# Designing a minibinder against DinB, one substitution at a time

The binder covers a largely helical face of damage-inducible protein DinB, where exposed aromatic rings lie among acidic, basic and small polar side chains. The binder is a 94-residue miniprotein that meets this face with its second and third helices. All structures here are computed, and every verdict on binding is a prediction drawn from a modelled interface, with nothing measured.

Target sequence: MKSYFHQLFDYNYYCNKKLIEACSEMKEVSARTAELFSHILNAHHIWNARLNGSEPQYGVWDVHALSDWADIHYENQRASFELITNADDLEKRVGYENSEGRSFSNTLRDILFHILNHSTHHRAQIVAEIRASGAEPPALDYIFYKR

Starting binder: QEEEDEEDEEELLEFFRELLEALEELLALAKQFGDEDLESYVERFMDHVFTYMRVMLEADGDEMHLFMRIFRNEVEDFLPALLRRMRRALEKKR

Structure prediction before any mutation:
Amino acid sequence: MKSYFHQLFDYNYYCNKKLIEACSEMKEVSARTAELFSHILNAHHIWNARLNGSEPQYGVWDVHALSDWADIHYENQRASFELITNADDLEKRVGYENSEGRSFSNTLRDILFHILNHSTHHRAQIVAEIRASGAEPPALDYIFYKR
Amino acid sequence: QEEEDEEDEEELLEFFRELLEALEELLALAKQFGDEDLESYVERFMDHVFTYMRVMLEADGDEMHLFMRIFRNEVEDFLPALLRRMRRALEKKR
Repeated sequence: MKSYFHQLFDYNYYCNKKLIEACSEMKEVSARTAELFSHILNAHHIWNARLNGSEPQYGVWDVHALSDWADIHYENQRASFELITNADDLEKRVGYENSEGRSFSNTLRDILFHILNHSTHHRAQIVAEIRASGAEPPALDYIFYKR
Repeated sequence: QEEEDEEDEEELLEFFRELLEALEELLALAKQFGDEDLESYVERFMDHVFTYMRVMLEADGDEMHLFMRIFRNEVEDFLPALLRRMRRALEKKR
């Protein structure tokens, strides 16, 4: 199970990297695209901080400059790789509080999947934004990554 | 196939040795430069390299190929990220 999560996070890294490259080649990146991509980065970072018992550096809706995206994405990947590698049991439950102060508990496995699934959801929104602007978005289908 | 995997492991260990030697030099330069963000970044990357060494020493053939691919991609991103951090550090001195 750990090796499969390592592969899924490598796919996630690949996808965000392709979007960063595509956005860097555009004359202009829309505010909505910047907000959505920043949200992907922030949510991933916040979940890693919860899993590490550390304080997050970013709020969930902070907006990052394009020039910062690659560094934040790398640090997210590095932290997730360490978390997966060092986990004793992916079925252990992790307690956390939401922004309203309510307490929740989920398995480490389900939190790792949430990071991946949440990122995929918002990447689809970004692809739509890029296409609506007239640019060609990168192909992000998982099966293409596996070829 | 087993011989091919062993040859890949030896090449990888040689790569780790060379990389860690270069990173030790880079860390010394980062400390001399005096930028805390740059120094922290190099230190974190060195720690991460040691994590890769640990997992690859215990990996089977399929896991080894996966970790080699992941690590190669992250090493390729290291130099551009270092340059971005160096540029920021130089801008602070202006």

Each trial makes one substitution in the working design, the best binder so far, and is judged against it.

Trial 1. Q: What does His48Tyr do in the binder's second helix? A: The modelled interaction gets weaker. His48 lies against the target's Arg78, Phe81 and Glu82 and forms a hydrogen bond with Glu82. Tyrosine stays against Arg78 and Phe81 but loses Glu82, probably because its longer ring puts the polar group out of position. New polar links from the third helix to the target's Asp10 and Asp71 do not make up the difference.

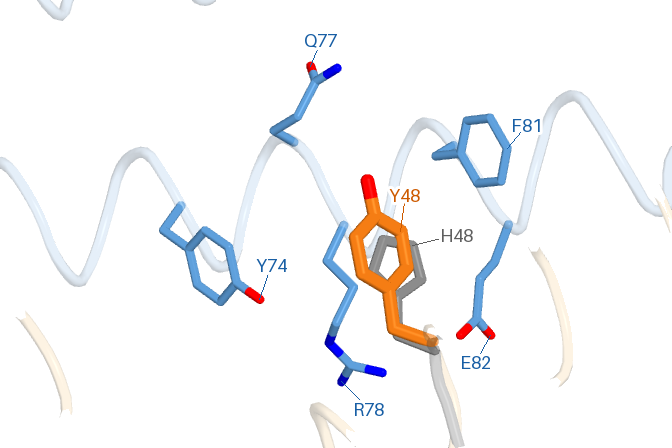
His48Tyr near the target's Arg78, Phe81 and Glu82, with the old side chain gray, the new one orange and target residues blue. Only one of the repeated predictions is pictured each time, with dashes for its possible hydrogen bonds; the text goes by what most predictions agree on, which may be fewer bonds.

Trial 2. Q: How does Phe67Leu fare in the third helix? A: It gives a poorer predicted binder. Phe67 touches both His6 and Phe81 of the target, while leucine reaches only Phe81. The binder's Glu74 also leaves the target's Tyr74. Leucine is still hydrophobic, but it seems too small to span the two target rings.

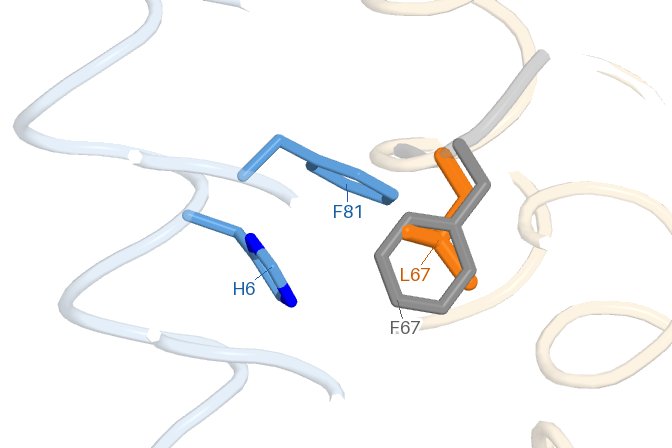
Phe67Leu with the target's His6 and Phe81.

Trial 3. Q: What follows from Arg85Leu, farther along the third helix? A: The predicted effect is negative. Arg85 forms a salt bridge with the target's Glu75, whereas leucine finds no lasting partner. This part of the target is acidic, so a long, positive side chain plausibly suits it better than a short, oily one.

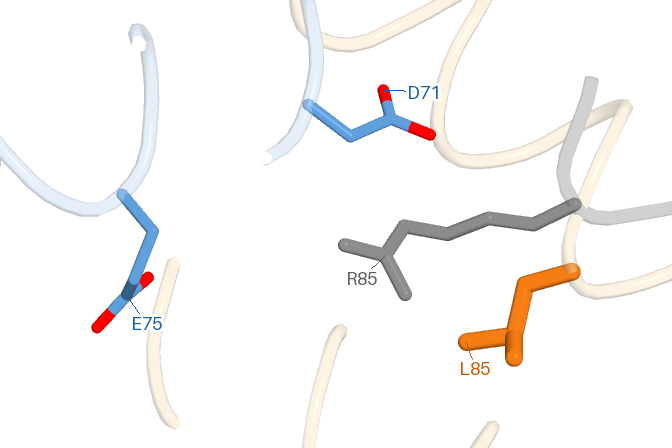
Arg85Leu with the target's Asp71 and Glu75.

Trial 4. Q: What about a different ring at position 67, with Phe67His? A: This design is predicted to bind more weakly. Histidine keeps the target's His6 and loses Phe81, the reverse of leucine, and the binder's Leu66 slips off the target's Ser3. Taken together, the two substitutions suggest that phenylalanine's value lies in touching both rings at once.

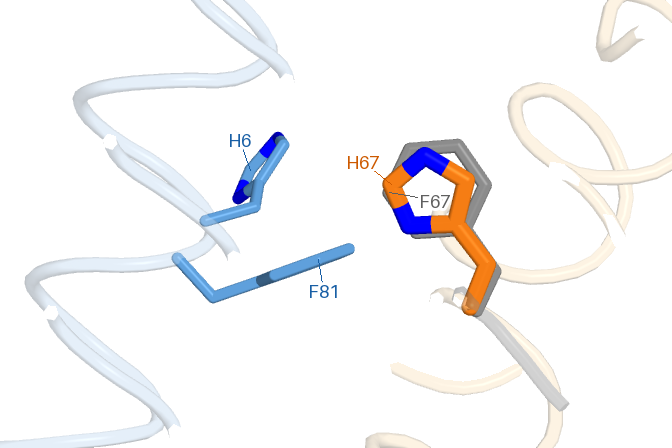
Phe67His with the target's His6 and Phe81.

Trial 5. Q: How does the second helix respond to Thr51Arg? A: The substitution is computed to be unfavorable. Thr51 nestles against the target's Phe81, Glu82 and Thr85, with a hydrogen bond to Glu82. Arginine makes a salt bridge with Glu82 but gives up the other two residues, and the binder's Arg54 loses its hydrogen bond to the target's Asn86. The charge pair apparently cannot replace a close fit.

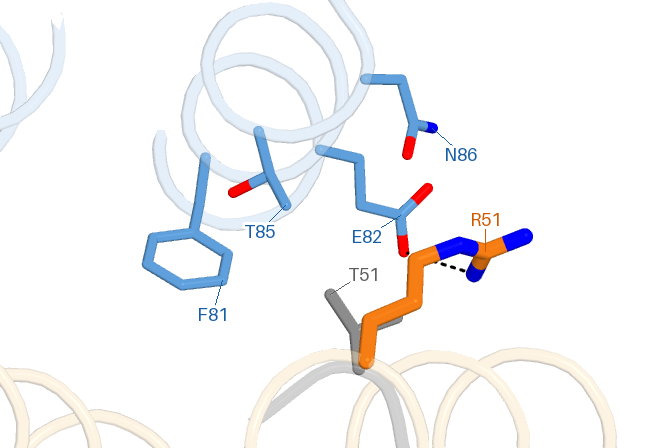
Thr51Arg with the target's Phe81, Glu82, Thr85 and Asn86.

Trial 6. Q: And Thr51Tyr, at the same position? A: The result is a poorer predicted binder. Of threonine's three partners, tyrosine touches only Glu82, without the hydrogen bond. The binder's His48 and Arg54 also lose their hydrogen bonds to the target's Glu82 and Asn86, though the third helix gains some contact. Arginine and tyrosine are both much larger than threonine, so bulk is the likely shared problem.

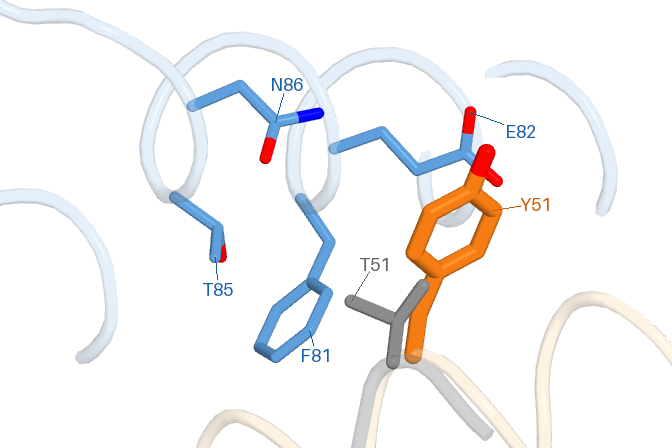
Thr51Tyr with the target's Phe81, Glu82, Thr85 and Asn86.

Trial 7. Q: What happens with Leu66Lys in the third helix? A: The modelled interaction gets much weaker. Leu66 rests on the target's Ser3 and Gln7, and lysine trades that packing for a hydrogen bond to Ser3. The binder's Ile70 also loses the target's His6, and Arg85 loses its salt bridge to Glu75. Although Ser3 and Gln7 are polar, they seem better served by a nonpolar side chain lying across them than by a charged one.

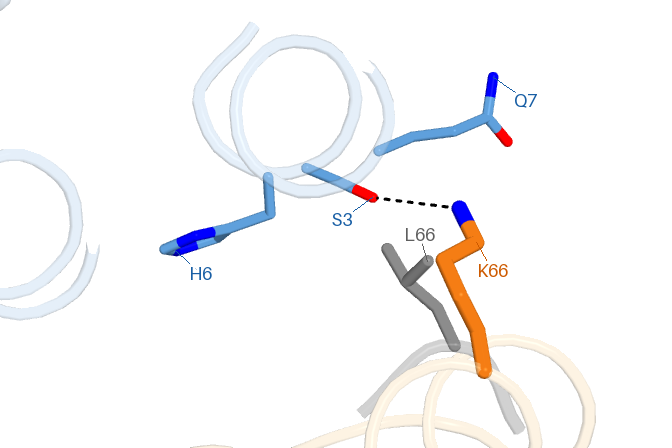
Leu66Lys with the target's Ser3, His6 and Gln7.

Trial 8. Q: What is the effect of Lys93Asn, near the binder's C-terminus? A: The design is predicted to bind far more tightly, and it becomes the working design. Neither lysine nor asparagine holds a steady contact with the target, so local contacts do not explain the gain. Elsewhere, the binder's Tyr41, Leu66 and Asn73 pick up the target's Glu75, His6 and Tyr13, respectively. Leu66 leaves Ser3, while Arg85 and Arg88 lose salt bridges to Glu75 and Asp71. The modelled binder may simply sit a little differently.

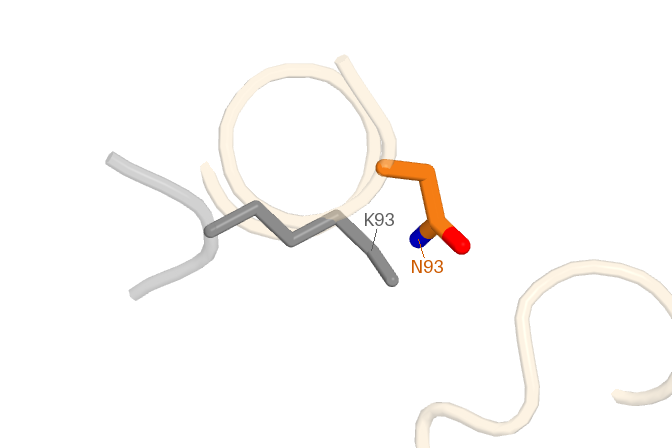
Lys93Asn, with the old binder laid onto the new pose and no target residue close enough to be drawn.

Trial 9. Q: How does His48Tyr behave with Asn93 in place? A: The predicted effect is strongly negative. Tyrosine touches the target's Arg78 and Glu82 but lacks histidine's contact with Phe81 and its hydrogen bond to Glu82. The three contacts gained in trial 8 vanish and the two salt bridges return, which suggests that the larger ring nudges the binder back toward its earlier position.

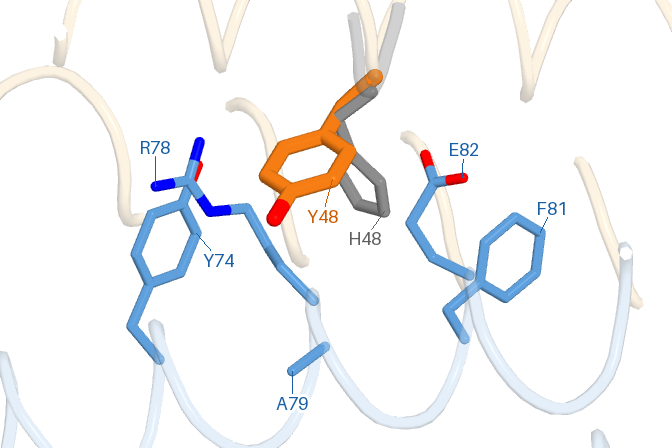
His48Tyr in the Asn93 design, with the target's Tyr74, Arg78, Phe81 and Glu82.

Trial 10. Q: What does Ile70Met change in the third helix? A: It makes a better predicted binder, and Met70 joins Asn93 in the working design. Both side chains touch the target's His6, Asp10 and Phe81, and the one gain elsewhere is the binder's Tyr41 settling against the target's Asp71. Methionine's flexible, unbranched chain may fit among the same neighbors more comfortably, though the contacts alone do not establish this.

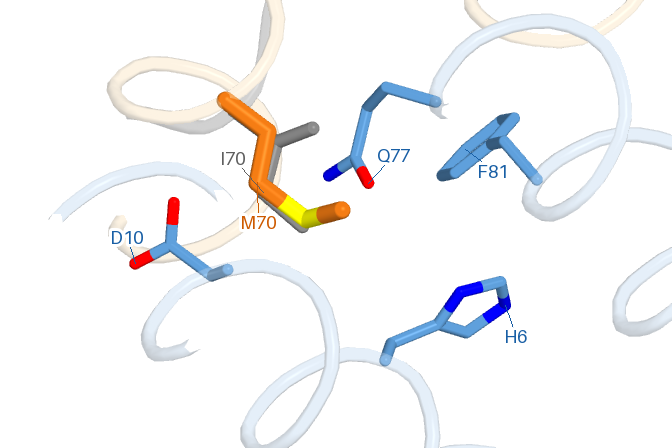
Ile70Met with the target's His6, Asp10, Gln77 and Phe81.

Trial 11. Q: What does His48Tyr do alongside both Met70 and Asn93? A: The design is predicted to bind much more weakly. Tyrosine keeps the target's Arg78 and Phe81 and adds Tyr74, but the hydrogen bond to Glu82 is gone. The binder's Tyr41 also lets go of the target's Asp71 and Glu75, which form salt bridges with Arg84 and Arg85 instead. Tyrosine's packing varies across the three backgrounds, yet it always lacks the Glu82 hydrogen bond, making that a likely part of the cost.

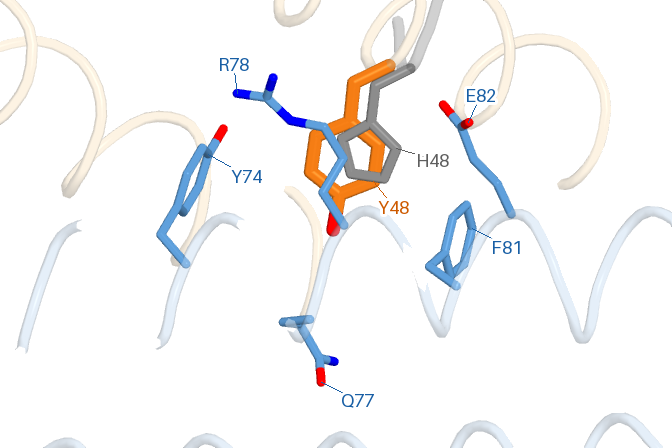
His48Tyr in the Met70 and Asn93 design, with the target's Tyr74, Arg78, Phe81 and Glu82.

Trial 12. Q: What comes of Val55Ala in the second helix? A: Predicted binding is about the same, and the working design keeps valine. Val55 lies against the target's Phe81 and Thr85, which alanine only grazes. The binder's Thr51 loses its hydrogen bond to Glu82, while its Glu63 and Glu74 gain the target's Ser3 and Tyr13. Either valine's packing contributes little or these gains offset the losses.

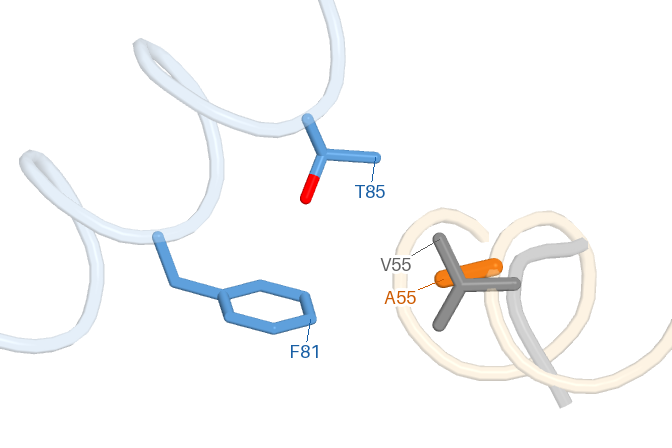
Val55Ala with the target's Phe81 and Thr85.

Trial 13. Q: How does Met70Leu compare with the working design? A: It is computed to be highly unfavorable. Leucine keeps the target's Asp10 and Phe81 but misses His6, which both methionine and isoleucine reach. The binder's Tyr41 also loses Asp71 and Glu75, and a few new contacts elsewhere do not compensate. All three side chains are hydrophobic and similar in size, so shape appears to decide this position.

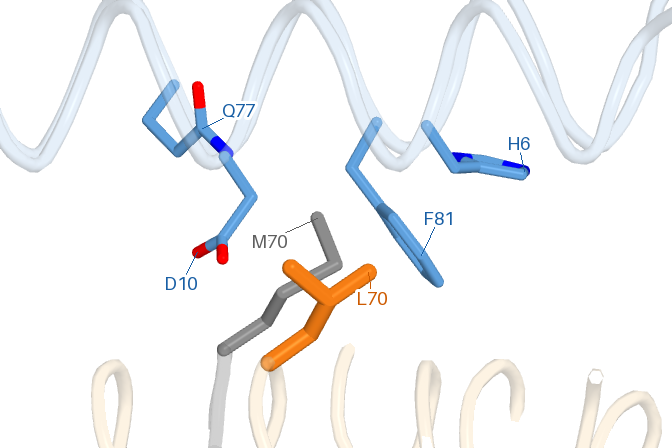
Met70Leu with the target's His6, Asp10, Gln77 and Phe81.

Trial 14. Q: What does Arg44Lys do in the second helix? A: The predicted effect is essentially neutral, so arginine stays. Arg44 forms a salt bridge with the target's Glu75 while lying against the like-charged Arg78. Lysine remains beside Arg78 but loses the bridge, and the binder's Val55 comes off Phe81. The bridge seems to add little, perhaps because water competes for such charges.

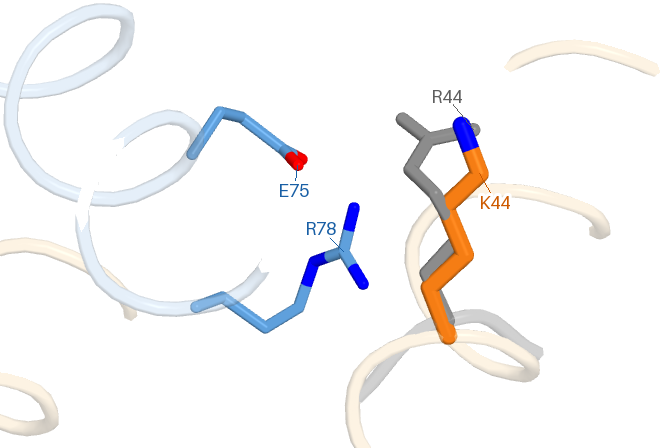
Arg44Lys with the target's Glu75 and Arg78.

Trial 15. Q: What is the outcome of Asp47Ser, also in the second helix? A: The modelled interaction is practically unchanged, and the substitution is not kept. Aspartate and serine each make only a glancing contact with the target's Glu82. Removing a negative charge near a glutamate could ease repulsion, but this position is probably too peripheral for that to matter.

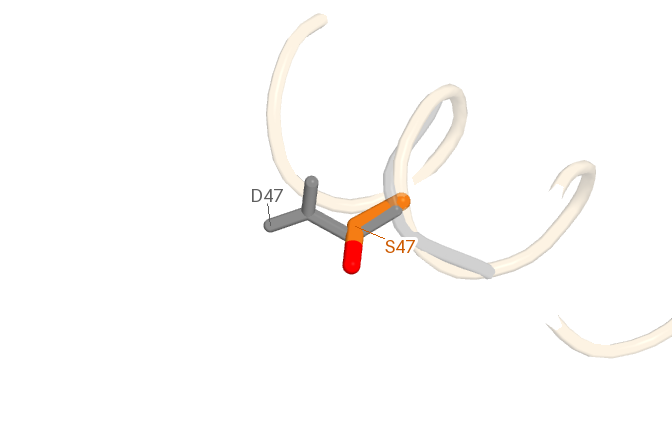
Asp47Ser, with no target residue close enough to be drawn.

The best design overall comes from trial 10 and carries Ile70Met and Lys93Asn. It is predicted to bind far more tightly than the starting design, and its interface is modelled with confidence.

Final binder: QEEEDEEDEEELLEFFRELLEALEELLALAKQFGDEDLESYVERFMDHVFTYMRVMLEADGDEMHLFMRMFRNEVEDFLPALLRRMRRALEKNR

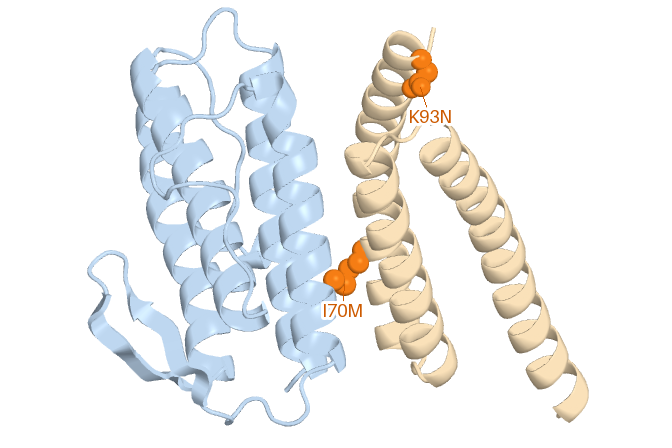
The whole final complex, with the target pale blue, the binder pale orange and the substituted side chains, Met70 and Asn93, as orange spheres.

What does this target want from a binder? The predictions favor close packing around the target's His6 and Phe81. On the binder's third helix, that means phenylalanine at 67 to span both rings, methionine at 70 in preference to isoleucine and especially leucine, and leucine rather than lysine at 66. On the second helix, they favor histidine at 48 and a compact threonine at 51, each touching Phe81 and hydrogen bonding to the target's Glu82.

Around this core, the predictions favor arginine over leucine at binder position 85, facing the target's acidic Asp71 and Glu75. They also favor asparagine at 93, for reasons that remain unclear. The binder's Tyr41 packs more widely with each improvement, though no trial tests it directly. Positions 44, 47 and 55 tolerate the modest changes tried.

The changes to avoid are larger side chains at 48 and 51, a positive charge at 66, and replacements at 67 or 70 that let go of either target ring. In these models, an extra salt bridge does not make up for a poorer fit in the core.